Engineer: The target is the sigma subunit of an AP complex: MIHFILLQNRVGKTRLAKFYIPVDDAGQAQIKRQVHVIVNTRDTRATNFVSYESIKLVYRRYAGLFFILGIDQEDNDLMYVELIHLLVEVLDMFFKDVCELDLIFNFHKVFMIIDEMIMGGEIQEVSRPVILNRLQELEISSK

The starting design is a 71-residue minibinder: QTMLEQLVEVLEDLDEEEMEAFLDRLMEAIEKNGIKYSPEKFKEIYNSPDKHEEFAELYMKVRVEILKAQQ

Predicted starting complex, target first:
């Protein structure tokens, strides 16, 4: 199960957050702060997964942001690495030479694509063509 | 937490340069899509103590108006 997804910049500002488990505002703020410290202090040669309390973090850097999943300890790390890779690839196809601001201004698109891929903390969609069609429909609808 | 509520938090974390760039893009989207909007309203919101909530609401309204224009 996915506990949360976070998109954070290098200075610790959260640009998107979704929590799939009940966490109060204080707990969410603590997670955001602690996760920022963990991912930003790791060597760039380290693996893209690390233990955090009772869960695991799986992450990747893209467009000046860290894309971070908090998942159950027993979950397959590689499956969730591939999920982040897929999300990044989908965004990269639409936002050539993307910067952090492009993702912020298109917040509704990023938010909705994550909802296509993840529902209730479970992976819902992993078909690249299906996700790309959804993103193209959102782009046309959002003009 | 709703998309609107989260966008408010994101806008609250923008620095001045990032906020200006966000607002420039929002104004461009309004103009490009022929949405009727008063420039005086932009200035009023920017000077408001609730500017982040009001700009997030404006962003969502602009998105809705763009969708309506496509129907």
């Amino acid at each position: 199960m996915i506990h949360f997804i976070l998109l954070q910049n290098r200075v610790g500002k959260t640009r998107l957050a979704k929590f799939y488990i009940p966490v109060d505002d204080a707990g969410q703020a603590q997670i955001k702060r602690q996760v920022h410290v963990i991912v930003n202090t790791r060597d760039t040669r380290a693996t893209n997964f690390v233990s955090y309390e009772s869960i695991k973090l799986v992450y990747r850097r893209y467009a000046g942001l860290f894309f971070i999943l908090g998942i159950d300890q027993e979950d397959n790390d590689l499956m969730y690495v591939e999920l982040i890779h897929l999300l990044v690839e989908v965004l990269d196809m639409f936002f050539k030479d993307v910067c952090e601001l492009d993702l912020i201004f298109n917040f509704h698109k990023v938010f909705m694509i994550i909802d296509e891929m993840i529902m209730g903390g479970e992976i819902q969609e992993v078909s690249r063509p299906v996700i790309l069609n959804r993103l193209q429909e959102l782009e046309i609808s959002s003009k | 937490q709703t998309m609107l509520e989260q966008l408010v938090e994101v806008l609250e974390d923008l620095d001045e340069e990032e906020m200006e760039a966000f607002l420039d893009r929002l104004m461009e989207a309004i103009e490009k899509n022929g949405i009727k909007y008063s420039p005086e309203k932009f200035k009023e919101i920017y000077n408001s103590p609730d500017k982040h909530e009001e700009f997030a609401e404006l962003y969502m309204k602009v998105r809705v108006e763009i969708l309506k224009a496509q129907q």

Where does it sit?

Analyst: Its first, second and fourth helices cover a largely hydrophobic patch formed by the target's Leu101, Ile104, Phe105, Phe107, His108 and Phe111. Alongside lie the target's charged Lys13 and Arg15 and a strand carrying Leu16 and Ala17. All structures and binding outcomes here are computed predictions, not laboratory measurements.

Engineer: What happens with the binder replacements F22Y and Q70F?

Analyst: The design ranks far worse, and no reliable pose emerges. Binder Phe22 in helix 2 lies against the target's Ile104 and Phe105, where an added hydroxyl may be hard to bury. Gln70 in helix 4 has no lasting target contact, but its replacement could also contribute.

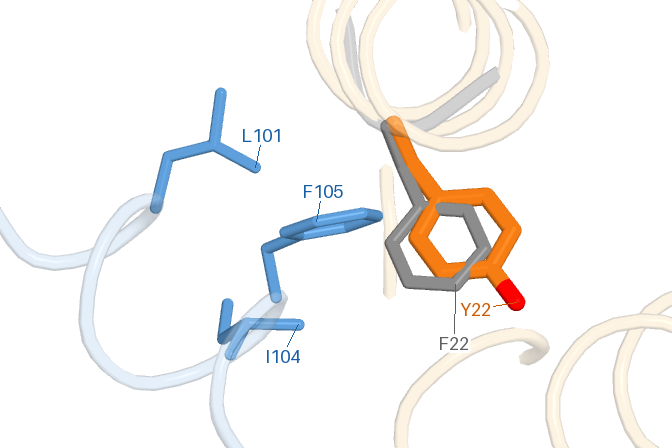
F22Y overlaid on the earlier pose near target Leu101, Ile104 and Phe105, with the old side chain gray, the new one orange and target residues blue. Dashes in these pictures mark polar contacts in a single prediction; the text goes by what most predictions agree on, which may be fewer bonds.

Engineer: And R63H, in helix 4?

Analyst: Computed binding goes up, making this the best design so far. Arg63 only rests against the target's His108. Histidine keeps that contact, adds one with target Phe105 and hydrogen-bonds to its backbone, while binder Tyr59 gains a bond to the His108 backbone. A compact polar ring seems to fit here better than a long, flexible side chain.

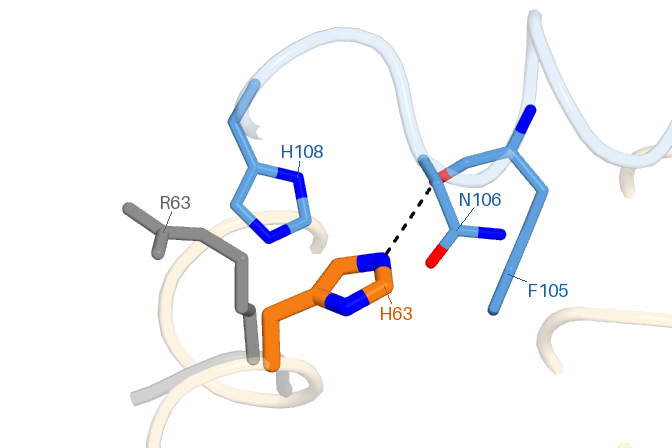
R63H near target Phe105, Asn106 and His108, with the old binder overlaid on the new pose.

Engineer: With His63 kept, what about Q6I, D13N and A29M?

Analyst: That design is predicted to bind much worse. Binder Gln6 in helix 1 hydrogen-bonds to the backbone of target Ala17. Isoleucine cannot, and instead touches the target's Lys18, Phe107 and Phe111. Binder Asn13 loses the backbone bond that Asp13 makes to target Lys13, while Met29 in helix 2 gains contact with target Phe105. The lost bonds may outweigh that packing.

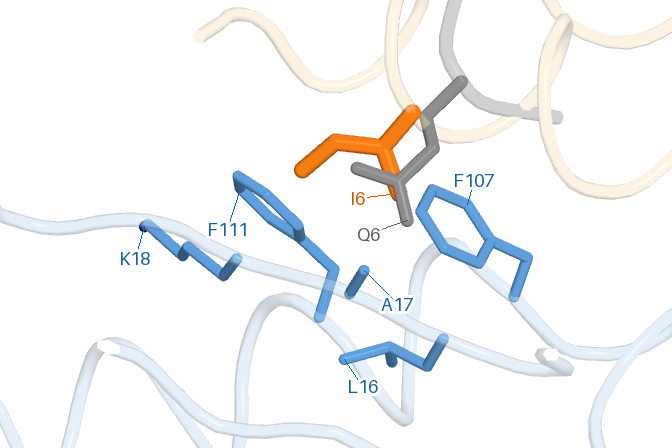
Q6I beside target Leu16, Ala17, Lys18, Phe107 and Phe111.

Engineer: How does D13E do, at the end of helix 1?

Analyst: It ranks about the same and is not adopted. Glutamate keeps the charge and the backbone bond to target Lys13. It also hydrogen-bonds to the backbone of target Thr14, with no evident benefit.

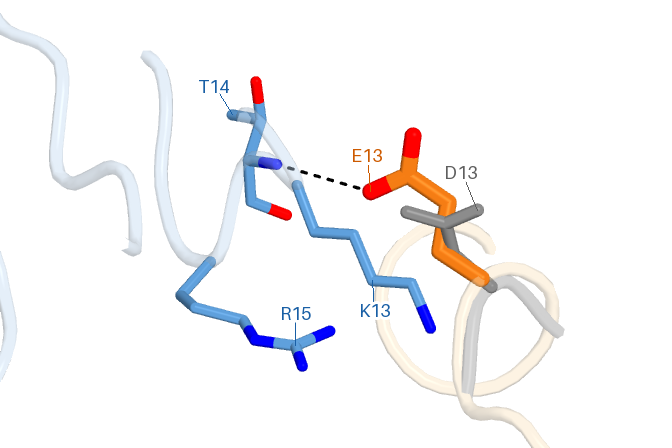
D13E beside target Lys13, Thr14 and Arg15.

Engineer: What about M3L, L7V and A21V?

Analyst: Computed binding goes down sharply. In helix 1, Met3 spans the target's Phe107, His108 and Phe111, whereas leucine misses Phe107. Val7 still touches Phe107, and Val21 in helix 2 meets target Leu101 more fully than alanine. However, the pose shifts and binder Gln6 loses its bond to target Ala17. The shorter side chains may seat helix 1 differently.

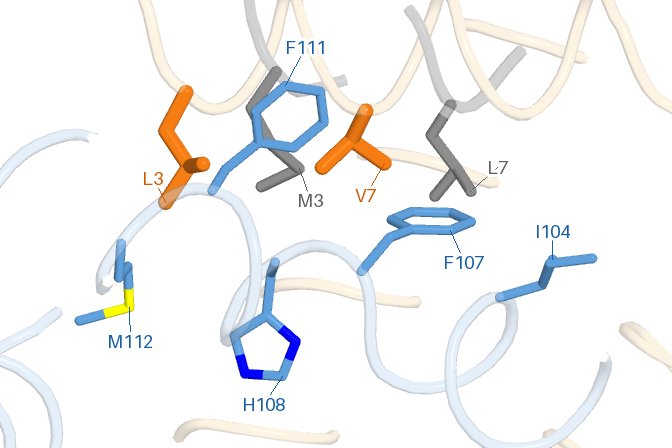
M3L and L7V among target Ile104, Phe107, His108, Phe111 and Met112.

Engineer: And Q6Y with D13T?

Analyst: The pair ranks far worse. Binder Tyr6 still bonds to the target's Ala17 backbone, but trades contact with Leu16 and Phe107 for Phe111. Binder Thr13 keeps the backbone bond to target Lys13 and adds a hydrogen bond to Arg15. Elsewhere, binder Val10 leaves Arg15, and Tyr59 loses its bonds to the target backbone at Phe107 and His108. Bonding to Ala17 appears insufficient when the surrounding fit changes.

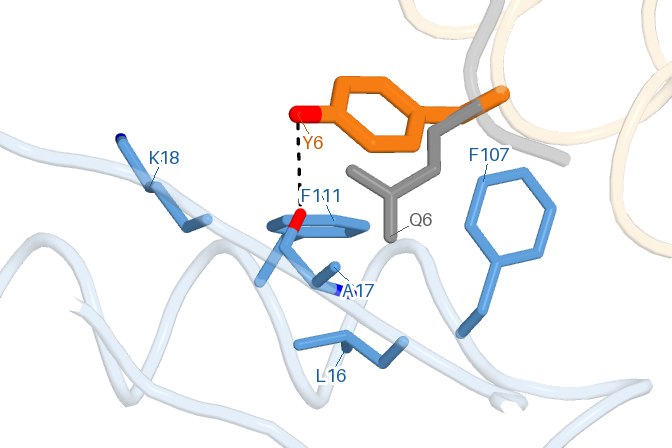
Q6Y beside target Leu16, Ala17, Lys18, Phe107 and Phe111.

Engineer: What do L7Y, D13E and Y59N do together?

Analyst: They are predicted to bind better, and all three enter the best design so far. Leu7 touches only target Phe107; tyrosine also lies against Ile104 and hydrogen-bonds to its backbone. Binder Glu13 again bonds to target Thr14. In helix 4, Asn59 gives up tyrosine's bonds to target Phe107 and His108 but retains the one to the Phe105 backbone, and binder Met60 now meets His108. Since D13E alone is neutral, the gain plausibly involves position 7, 59 or both.

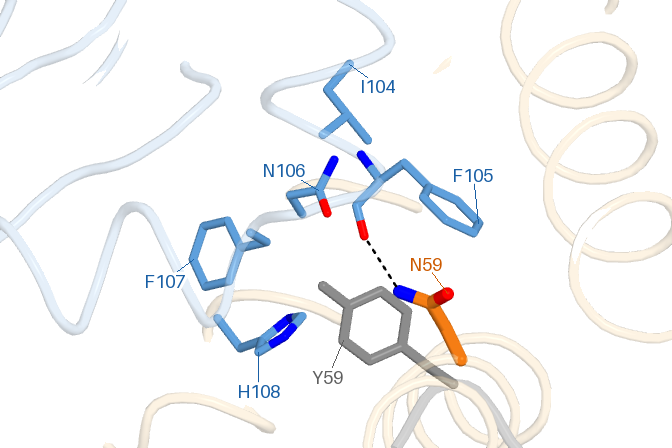
Y59N beside target Ile104, Phe105, Asn106, Phe107 and His108.

Engineer: From there, what does Q6N do?

Analyst: It ranks far worse, with no dependable placement on the target. Asparagine keeps the amide but is one carbon shorter. Glutamine's length probably lets it bond to the target's Ala17 backbone while resting against Phe107, a combination that neither isoleucine nor tyrosine achieves.

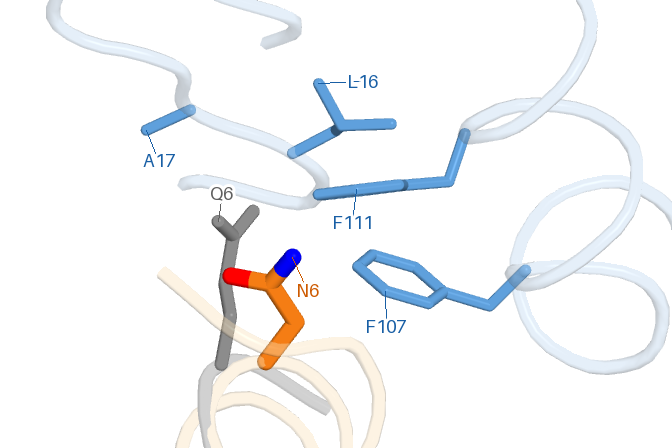
Q6N overlaid on the earlier pose near target Leu16, Ala17, Phe107 and Phe111.

Engineer: How about Y7E and A21S?

Analyst: Computed binding goes down a long way. Binder Glu7 still touches target Phe107, but loses tyrosine's packing and hydrogen bond with Ile104. Ser21, like alanine, only grazes target Leu101. Putting a charge on this hydrophobic surface is the likelier cost, though the replacements are not separated.

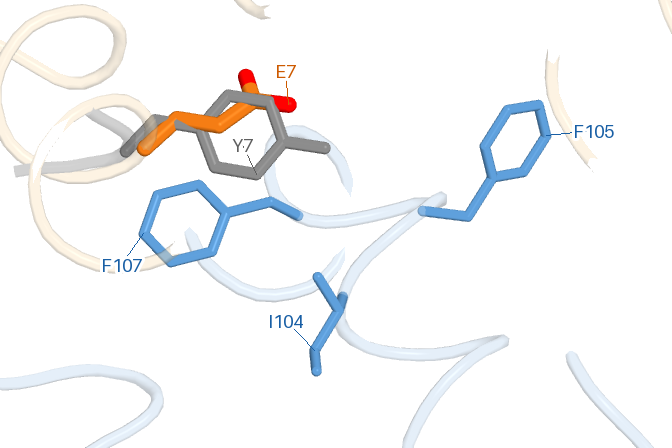
Y7E beside target Ile104, Phe105 and Phe107.

Engineer: And F22V?

Analyst: Computed binding is essentially unchanged, so Phe22 stays. Valine touches target Ile104 instead of Phe105, while binder Leu14 settles against Ile104 and Ala21 against target Leu101. These neighbours may compensate for the missing ring, so a smaller hydrophobic side chain seems acceptable.

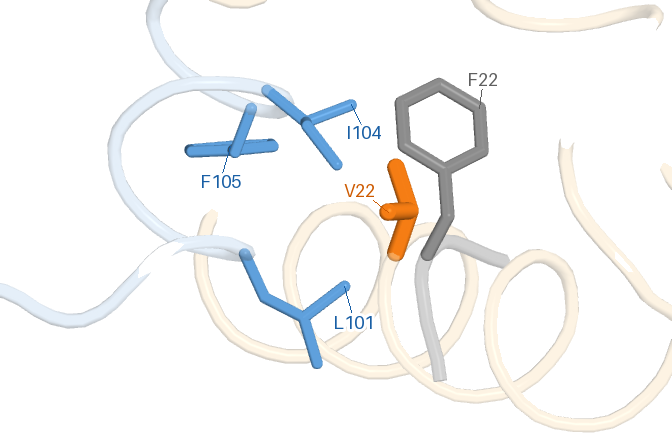
F22V beside target Leu101, Ile104 and Phe105.

Engineer: What happens with M60H and Q71L?

Analyst: The design ranks much worse. Met60 in helix 4 lies against target His108, which histidine hardly reaches. At the binder's tail, Leu71 makes fuller contact with target Ile140 than glutamine does. That peripheral gain may not repay the packing lost at His108.

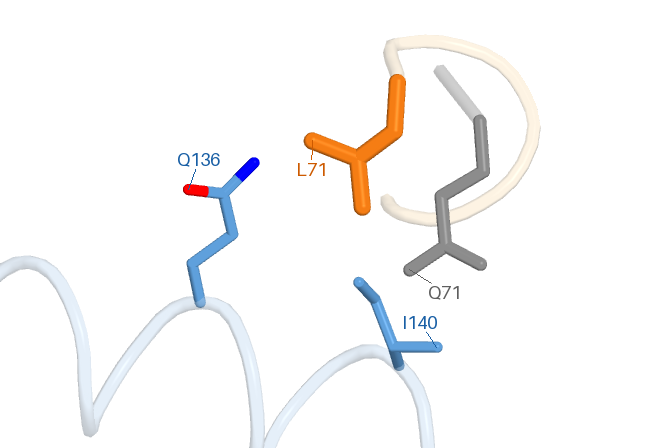
Q71L near target Gln136 and Ile140, with the old binder overlaid on the new pose.

Engineer: What about M3A, F22W and N59H?

Analyst: This combination is predicted to bind far worse. Binder Ala3 keeps only target Phe111, losing Phe107 and His108. Trp22 adds target Leu101 to its Phe105 contact, and His59 preserves the bond to the Phe105 backbone. Meanwhile, binder Tyr7 loses its bond to target Ile104, and His63 no longer rests on Phe105. A gap at position 3 or crowding by the larger rings could be responsible.

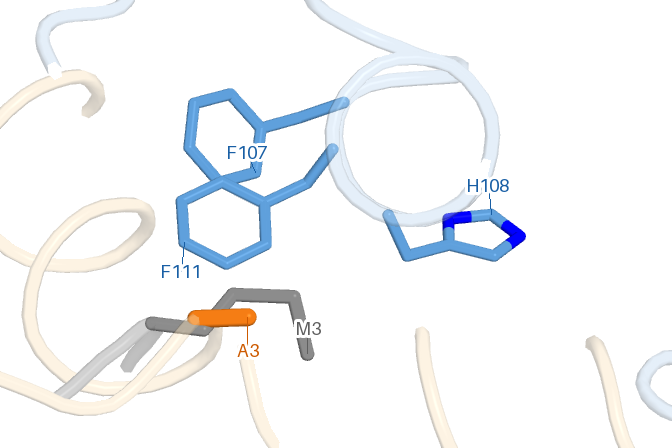
M3A beside target Phe107, His108 and Phe111.

Engineer: And L14Y, in the loop after helix 1?

Analyst: It ranks far worse, and the prediction cannot settle on a pose. Binder Leu14 only brushes the target's Lys13, Arg15 and Ile104, so lost contacts explain little. Tyrosine may be too bulky there or may disturb the loop.

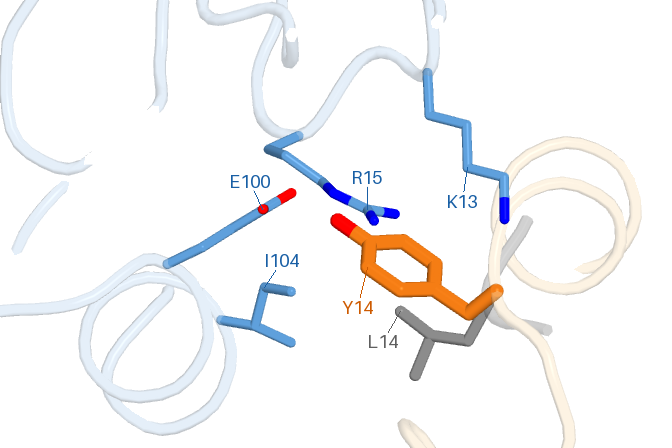
L14Y overlaid on the earlier pose near target Lys13, Arg15, Glu100 and Ile104.

Engineer: What does L26F do in helix 2?

Analyst: Computed binding goes down steeply. Leucine and phenylalanine both lie against target Phe105, and binder Phe22 even regains contact with target Ile104. The contacts do not explain the drop, though the larger ring might strain the binder's own packing.

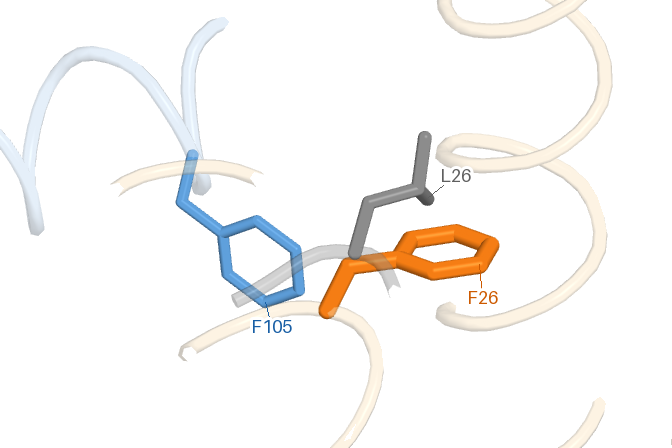
L26F beside target Phe105.

Engineer: How do K43Q and L67E fare?

Analyst: They rank better, and both join the best design so far. Position 43 in helix 3 stays off the interface with either side chain. In helix 4, Leu67 touches target Glu139; glutamate instead lies against target Lys143, while remaining near Glu139's like charge. Both replacements make the binder more negative, which might suit the site's lysines and arginine, but the contacts give no clear explanation.

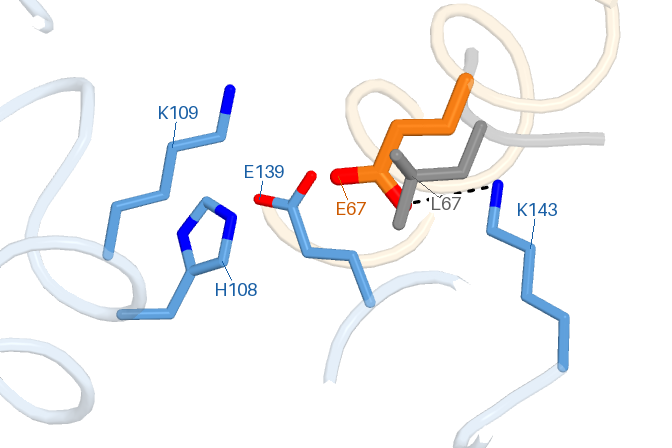
L67E near target His108, Lys109, Glu139 and Lys143.

Engineer: With those kept, what about V64A and Q70N?

Analyst: The ranking holds about level, and neither is carried forward. Both positions are in helix 4 and make no consistent target contact before or after, which probably explains the tolerance.

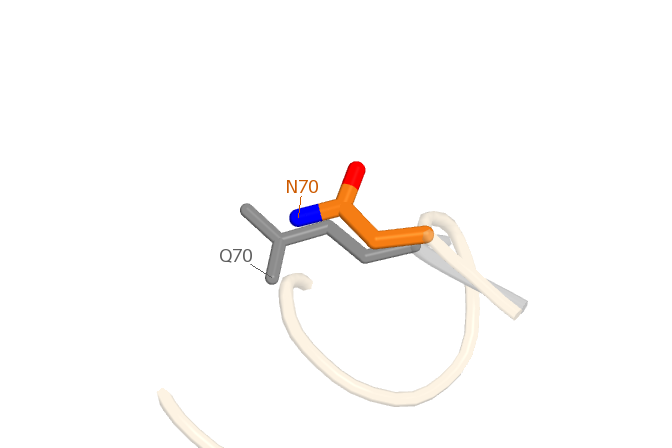
Q70N, with no target residue close enough to draw.

Engineer: And E18A with N59L?

Analyst: The design is predicted to bind much worse and has no trustworthy pose. Binder Glu18 in helix 2 forms salt bridges with the target's Lys13 and Arg15, despite sitting near target Glu100. Alanine cannot make them. Nor can a leucine side chain hydrogen-bond to the target's Phe105 backbone, as tyrosine, asparagine and histidine all do at binder position 59. Either loss could matter.

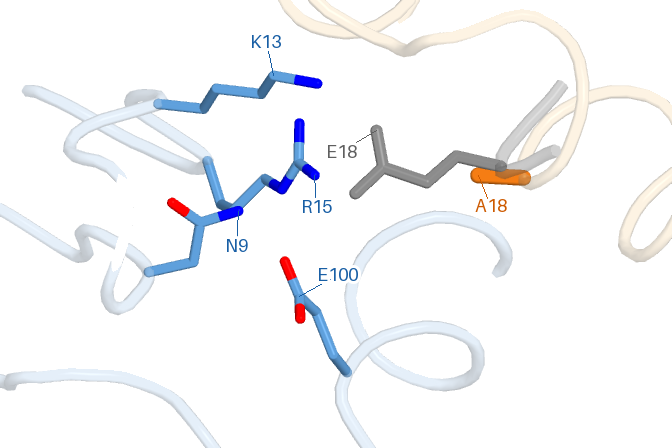
E18A overlaid on the earlier pose near target Asn9, Lys13, Arg15 and Glu100.

Engineer: What about Q70N alone?

Analyst: Computed binding stays about where it is, so Gln70 remains. Neither amide holds a contact with the target, and shortening this one seems to matter little.

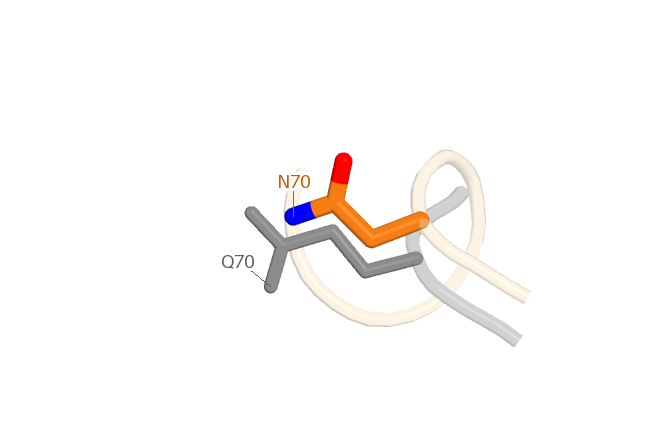
Q70N on its own, with no target residue near enough to show.

Engineer: Which design is best overall?

Analyst: The one carrying L7Y, D13E, K43Q, Y59N, R63H and L67E. It ranks far better than the start and has a confidently predicted interface.

Its sequence is: QTMLEQYVEVLEELDEEEMEAFLDRLMEAIEKNGIKYSPEKFQEIYNSPDKHEEFAELNMKVHVEIEKAQQ

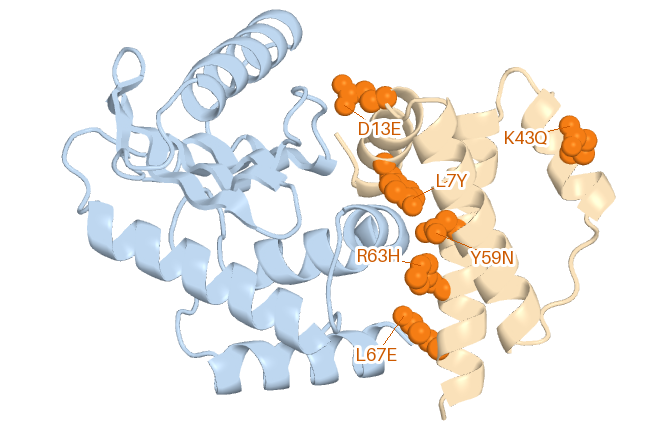
The whole final complex, with the target pale blue, the binder pale orange and side chains that differ from the start as orange spheres.

Engineer: So what does this target want from a binder?

Analyst: The predictions favor well-fitted hydrophobic packing combined with hydrogen bonds to the target's backbone. Binder Met3 spans target Phe107, His108 and Phe111, Val10 touches Arg15 and Phe107, and Met60 meets His108. Binder Phe22 and Leu26 cover target Phe105, although valine is tolerated at 22.

For the backbone bonds, they favor binder Gln6 reaching target Ala17, Tyr7 reaching Ile104, and Asn59 and His63 reaching Phe105. Around the edge, binder Asp15 pairs with target Lys13, Glu18 with Lys13 and Arg15, and Arg25 with Asp102. Either aspartate or glutamate suits binder position 13.

The clearest things to avoid are shortening binder Gln6 and putting aromatic rings at 14 or 26, since each lowers computed binding on its own. With less certainty, because the replacements come in groups, the predictions also disfavor shortening Met3, charging position 7, enlarging Phe22, replacing Met60 with histidine, and removing the polar groups at 18 and 59.